The target is a DUF4253 domain-containing protein from Nostocales.

Target sequence: MISEISNIKKLIKNTILEETQIIEVKIPETNEIALAMQVDIDNKIEAWKIMRKLLSQTQRYPVIVACWFNQGENWADDVINNDLFCRFEYQHEPSYNQYQNTVYKGLIAQVDEINIQKFLNEKIEISLAEFNQNLAALEQQNPEDLFVDLSYLQWYEPINQPLVLLLLPIQNCWETLAYLHWYGASYIGSDKVMAMLKYWHEQYAIELVCHYGTMLQITVKNKPKTFKEALQLAIEQETIAPCTTILPGISLQDHACALLKTDHWFLHERP

Starting minibinder: MLEYIKQEIKDVFDENEVITLEHISYIRYIIGFNLPKGSPDFKEAVQYAIDMTKKYADPKYLEYFEPM

The two are predicted to dock like this:
Amino acid sequence: MISEISNIKKLIKNTILEETQIIEVKIPETNEIALAMQVDIDNKIEAWKIMRKLLSQTQRYPVIVACWFNQGENWADDVINNDLFCRFEYQHEPSYNQYQNTVYKGLIAQVDEINIQKFLNEKIEISLAEFNQNLAALEQQNPEDLFVDLSYLQWYEPINQPLVLLLLPIQNCWETLAYLHWYGASYIGSDKVMAMLKYWHEQYAIELVCHYGTMLQITVKNKPKTFKEALQLAIEQETIAPCTTILPGISLQDHACALLKTDHWFLHERP
Amino acid sequence: MLEYIKQEIKDVFDENEVITLEHISYIRYIIGFNLPKGSPDFKEAVQYAIDMTKKYADPKYLEYFEPM
Repeated sequence: MISEISNIKKLIKNTILEETQIIEVKIPETNEIALAMQVDIDNKIEAWKIMRKLLSQTQRYPVIVACWFNQGENWADDVINNDLFCRFEYQHEPSYNQYQNTVYKGLIAQVDEINIQKFLNEKIEISLAEFNQNLAALEQQNPEDLFVDLSYLQWYEPINQPLVLLLLPIQNCWETLAYLHWYGASYIGSDKVMAMLKYWHEQYAIELVCHYGTMLQITVKNKPKTFKEALQLAIEQETIAPCTTILPGISLQDHACALLKTDHWFLHERP
Repeated sequence: MLEYIKQEIKDVFDENEVITLEHISYIRYIIGFNLPKGSPDFKEAVQYAIDMTKKYADPKYLEYFEPM
């Protein structure tokens, strides 16, 4: 009887979201509903934080998405008509074939069956000798005195699209990718990427903040503490999302140094 | 921006011998994400994607550009 939207409006009173319209968005081929709010580029991170703090009360995980719009004046219709949810477009994505086109909660249920360490061992092309050579070079530096250019990791600001804070019926950051297809998963599969995000959440206390199709932006509470940890993480990130460092021209060692210092990650991969 | 988007489309076709629905979805996304719908640049990018799809992909994928 009491609408979920009415309850959320009570929870967001006296916040920057107080006057924001909340709409329902059907999730295709299920009875599930997402909720959506328009946010602006200047306040998007604060809006995300507000809703993330309310997770236990709403049972909804927030994620910022950017949708292309044809009108700009009627953002709600543009959200509804946008291809946000991934099922039909991703028939060739390995996870959907492997699990008989299971998506959403059914795909989430498969994540704990993934041996992510075995997957990484099969995909990582850097030998132990190469790892140790990179680590030795890194360990000649003092981590307290590192100069690190973090500009390639800064929060991306979509130029032409109103932003949407999407509230998904999930509890965990990695579960987002069962609802919103990341184009970087096209070859390795969404189940593998979700398993990797779950592993990183356990290691580094990550949260997924922005999903921009090919780009994921992630906060990190527990940064890697050693060059060894940062190098391993850099290798894992380049294995999953090579465009992260290839497109800006960042070396593996420089990326490892950046991961010691940054409080957020930028994962980029395109098909 | 237009030239960047056209180069991205070209790269998809250059980098992949077989064009899949995933590639078509990505192309639609980057056009819509970066170019105002209905603008001259948007229309030119859509037409370029159509032309590349006609040349290098299964014609069944052309229908995915009709809503744009």

All structures and binding effects described here are computed predictions, not laboratory measurements.

## Mutant 1: S25Y

S25, in the binder's second helix, lies against target E89 and hydrogen bonds to both E89 and Y183. Due to S25Y, the predicted interaction is severely undermined. The mutant has no reliable placement on the target, so its contacts can't be read, but tyrosine may be too long for this spot. The starting design remains the parent, meaning the best design so far and the base for the next mutation.

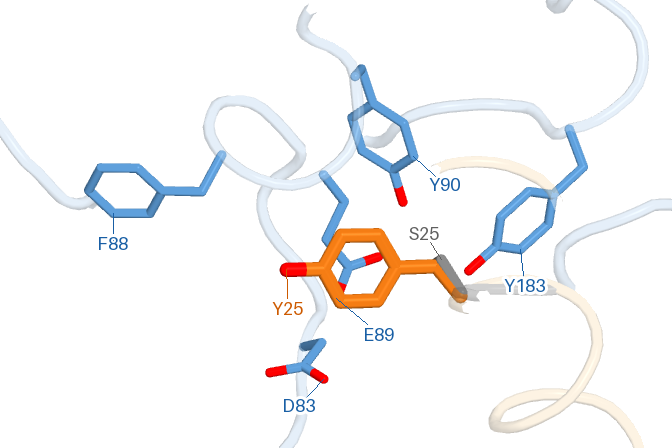
S25Y laid onto the parent's pose, with the old side chain gray, the new one orange, and target D83, F88, E89, Y90 and Y183 blue. Only one of the repeated predictions is pictured each time, with dashes for its possible hydrogen bonds; the description keeps to bonds found in a majority of the models.

## Mutant 2: K37T

K37 sits in a binder loop and rests against target N70. For K37T, the predicted result is a large loss of binding relative to the parent, so lysine stays. No convincing bound structure emerges. A short, branched threonine plausibly can't reach the target loop the way lysine does.

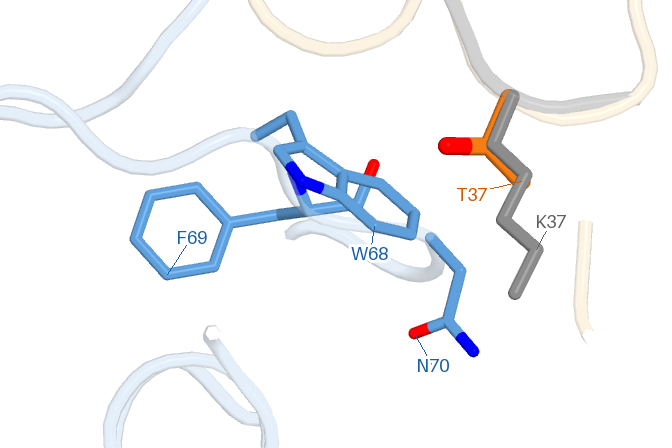
K37T overlaid on the parent's pose, beside target W68, F69 and N70.

## Mutant 3: K37F

This time an aromatic ring replaces the lysine that meets target N70. The computed call on K37F is much worse, and it is dropped. With the binding mode unresolved, I can only infer that hydrophobic bulk is no substitute for lysine's flexibility or its charged tip.

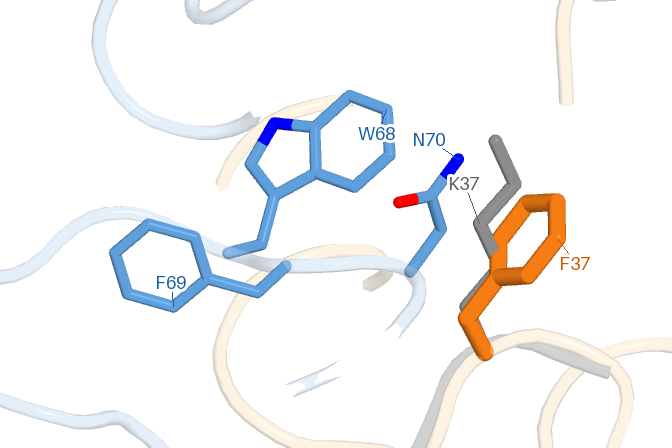
K37F placed on the parent's pose, with target W68, F69 and N70.

## Mutant 4: N16W/K37L

Two binder loop residues change together: N16, which hydrogen bonds to target Y187, and K37, the neighbour of target N70. In silico, the affinity of N16W/K37L declines sharply relative to the parent, and neither mutation is kept. There are no trustworthy new contacts to inspect. Losing lysine could be enough, given the previous two mutants, but the effect of N16W can't be separated out.

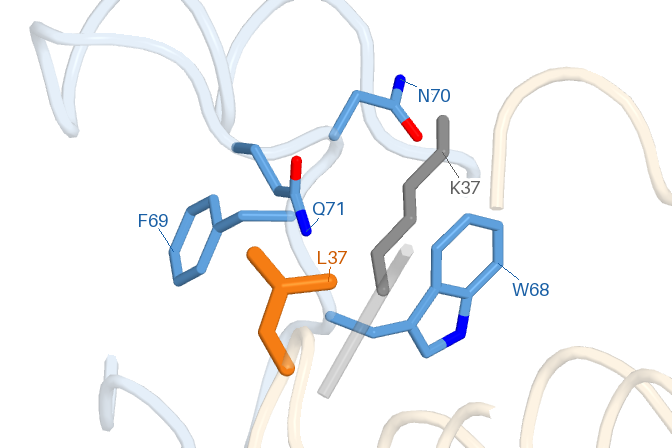
The K37L mutation near target W68, F69, N70 and Q71.

## Mutant 5: R28K

R28, on binder helix 2, only grazes target W68, D83 and E89. Carrying R28K, the modelled complex appears far less stable than the parent's, so arginine stays. The mutant's position is uncertain, and such light starting contacts don't explain the loss. Since the charge is preserved, arginine's reach or its flat, hydrogen-bonding guanidinium group may be what matters.

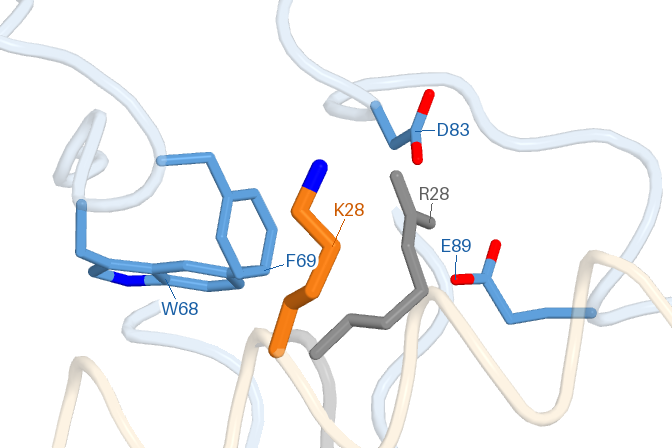
R28K alongside target W68, F69, D83 and E89.

## Mutant 6: L21F

Binder L21, early in helix 2, makes a hydrophobic contact with target F88. Due to L21F, the predicted interaction is weakened, though less drastically than in the earlier mutants, and the parent stands. No dependable pose shows where the ring goes. Perhaps the larger, flatter side chain fits against target F88 less comfortably than leucine.

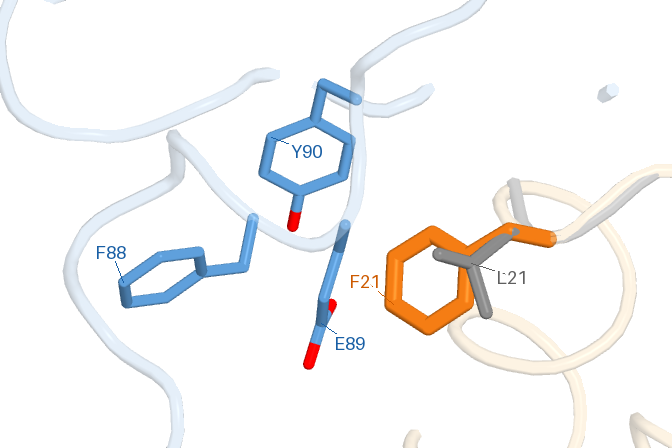
L21F superimposed on the parent's pose, near target F88, E89 and Y90.

## Mutant 7: R28M/G32M

Both positions are in binder helix 2, where R28 brushes target W68, D83 and E89, and the G32 backbone hydrogen bonds to target Q161. For R28M/G32M, the result is a large loss of predicted binding, and the pair is discarded. The binder finds no well-defined seat. Removing arginine could be responsible, as could adding a side chain where glycine allows a close approach.

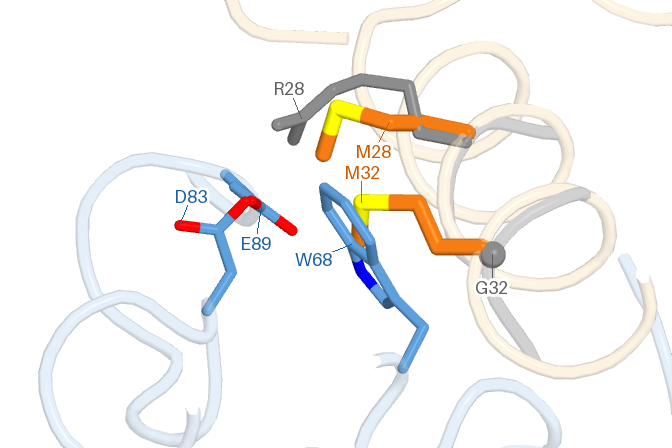
R28M/G32M laid onto the parent's pose, with target W68, D83 and E89.

## Mutant 8: S25H

Histidine now replaces the binder serine that hydrogen bonds to target E89 and Y183. The computed call on S25H is better, and it becomes the parent.

H25 gives up the contact with target E89 and lies against Y90, while its backbone hydrogen bonds to Y183. Elsewhere, binder K37 trades its contact with target N70 for a backbone hydrogen bond to Q71, and binder M68 settles against target W68. My reading is that a compact ring adds useful packing where the longer tyrosine may not fit.

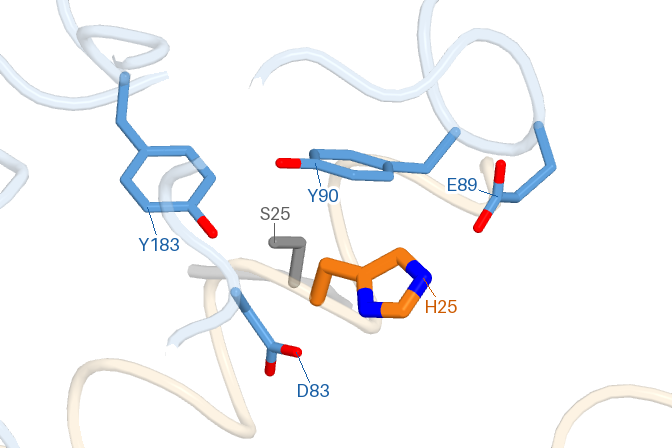
S25H among target D83, E89, Y90 and Y183.

## Mutant 9: F33S

In the new parent, F33 of helix 2 nestles among target A66, Y156, P158, Y212 and M215, and its backbone hydrogen bonds to target N160. In silico, the affinity of F33S falls far below the parent's, so phenylalanine is retained. The mutant can't be placed with confidence, but serine would presumably leave this hydrophobic pocket mostly empty.

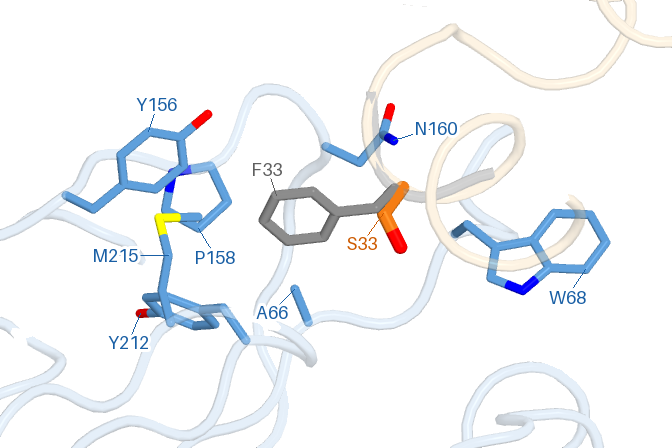
F33S on the parent's pose, with target residues including A66, Y156, P158, Y212 and M215.

## Mutant 10: Y29N

Y29, on binder helix 2, contacts target L84, Y183, Y212 and G213 and hydrogen bonds to the Y212 backbone. Carrying Y29N, the modelled complex looks much less stable, and the parent is unchanged. No clear binding mode results. Asparagine can still form hydrogen bonds, so the likelier problem is its shorter reach and lack of a ring.

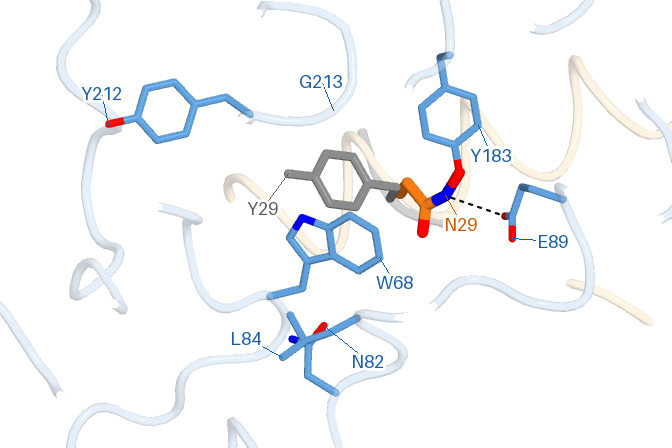
Y29N with nearby target residues, including L84, Y183, Y212 and G213.

## Mutant 11: H25P

Binder H25 meets target Y90 with its ring and hydrogen bonds to Y183 through its backbone. Due to H25P, the predicted interaction is badly undermined, and histidine stays. The bound geometry is unresolved. Proline removes the aromatic ring and lacks a backbone NH, so it probably distorts helix 2 as well as losing packing.

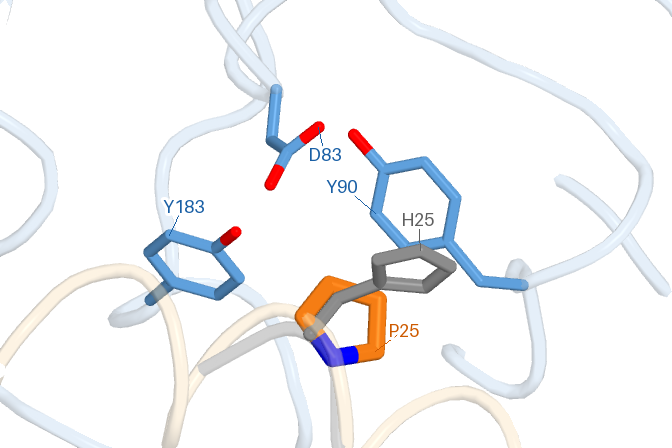
H25P overlaid on the parent's pose, near target D83, Y90 and Y183.

## Mutant 12: E22S

E22, on binder helix 2, hydrogen bonds to target H181 and S186 and lies against H181 and Y183. Predicted binding for E22S shows a large loss relative to the parent, so it is not carried forward. There is no credible complex to examine, but serine is likely too short to bridge those partners, and it lacks the carboxylate.

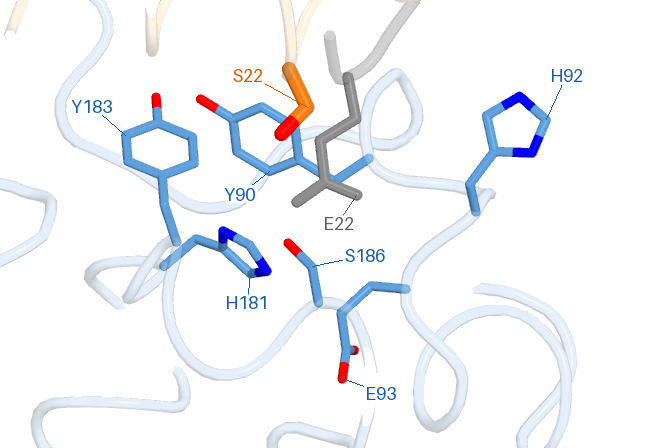
E22S with target Y90, H92, E93, H181, Y183 and S186.

## Mutant 13: F33Y

This adds a hydroxyl to the binder ring surrounded by target A66, Y156, P158, Y212 and M215. The computed call on F33Y is far worse, and F33 stays. Although the new contacts are unknown, the hydroxyl may crowd the pocket or be buried without a hydrogen bond partner. Taken with F33S, this suggests a site selective for size, polarity or both.

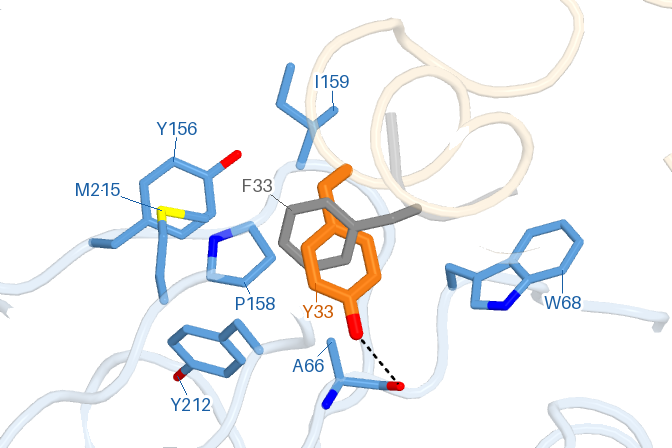
F33Y among target residues including A66, Y156, P158, Y212 and M215.

## Mutant 14: P36E

P36, in the binder loop after helix 2, makes only glancing contact with target Q71 and N160. In silico, the affinity of P36E improves over the parent, so it is carried forward with S25H.

E36 itself only skims target I159 and N160. Meanwhile binder H25 gains packing against target Y183, and binder K37 loses its backbone hydrogen bond to target Q71. The local contacts don't explain the gain. Possibly, releasing proline's backbone constraint lets the loop and helix settle differently.

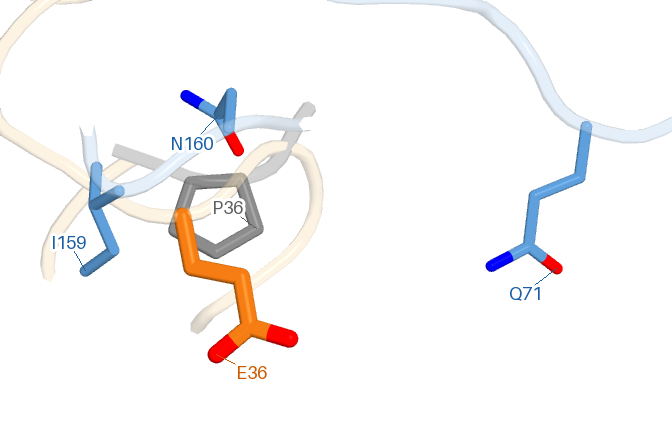
P36E beside target Q71, I159 and N160.

## Mutant 15: D11G/Y29H

D11, in binder helix 1, is at the edge of contact with target R270. Binder Y29 lies against target L84, Y183, Y212 and G213 and hydrogen bonds to the Y212 backbone. Carrying D11G/Y29H, the modelled complex appears more stable than the parent's, and both mutations are kept.

G11 has no consistent contact with the target. H29 no longer packs against target L84 or Y212, but keeps Y183, G213 and the hydrogen bond to the Y212 backbone. Histidine seems to supply the ring and polar group together, which asparagine can't. Neither mutation is tested alone, so neither can claim the gain.

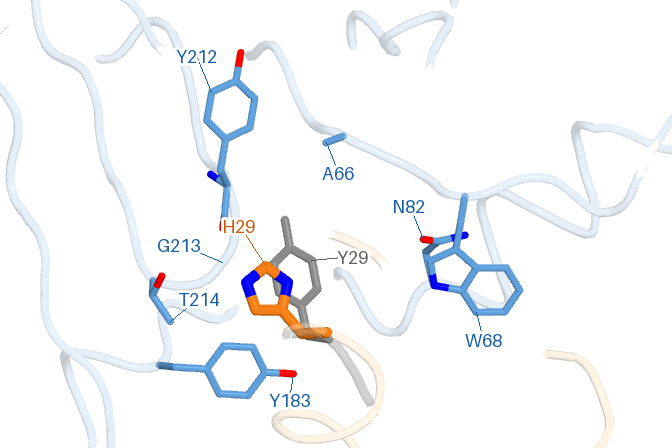
The Y29H mutation with target residues including Y183, Y212, G213 and T214.

## The resulting design

The best design overall is D11G/S25H/Y29H/P36E. It is predicted to bind far better than the starting design, with a confidently modelled interface.

Final sequence: MLEYIKQEIKGVFDENEVITLEHIHYIRHIIGFNLEKGSPDFKEAVQYAIDMTKKYADPKYLEYFEPM

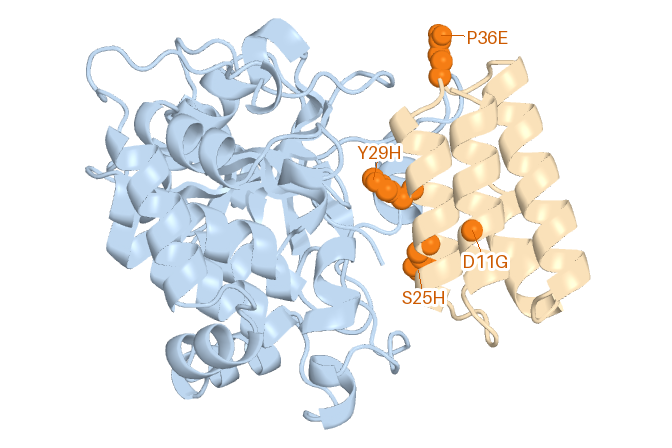
The whole final complex, with the target pale blue, the binder pale orange, and the side chains changed by D11G/S25H/Y29H/P36E as orange spheres.

## What this target wants

The predictions favor a binder helix that lays rings against the target's tyrosine-rich surface. Target Y183 is the hub, contacted by binder E22, H25, Y26 and H29, although Y26 is never varied. Position 22 favors glutamate, which reaches target H181 and S186. Position 25 favors histidine, which in the final model touches target D83 and hydrogen bonds to Y90. Position 29 accepts a ring that can hydrogen bond to the target's Y212 backbone, and position 33 favors phenylalanine in the hydrophobic pocket.

Two long, basic binder residues also look worth keeping. In the final model, R28 rests on target W68, forms a salt bridge with D83 and hydrogen bonds to the N81 backbone. Binder K37 runs along target W68, F69 and N70. Further support comes from the backbones of binder G32, L35 and K37, which hydrogen bond to target N160, and from binder Y4 and E8, both untested, which engage target R270.

On the binder, the predictions argue against shortening E22, replacing R28 or K37, removing the ring at 29, and shrinking or hydroxylating F33. They also disfavor tyrosine or proline at 25 and, less strongly, phenylalanine at 21. Peripheral positions 11 and 36 leave room for change, but R28 shows that a light contact in one model doesn't make a residue expendable.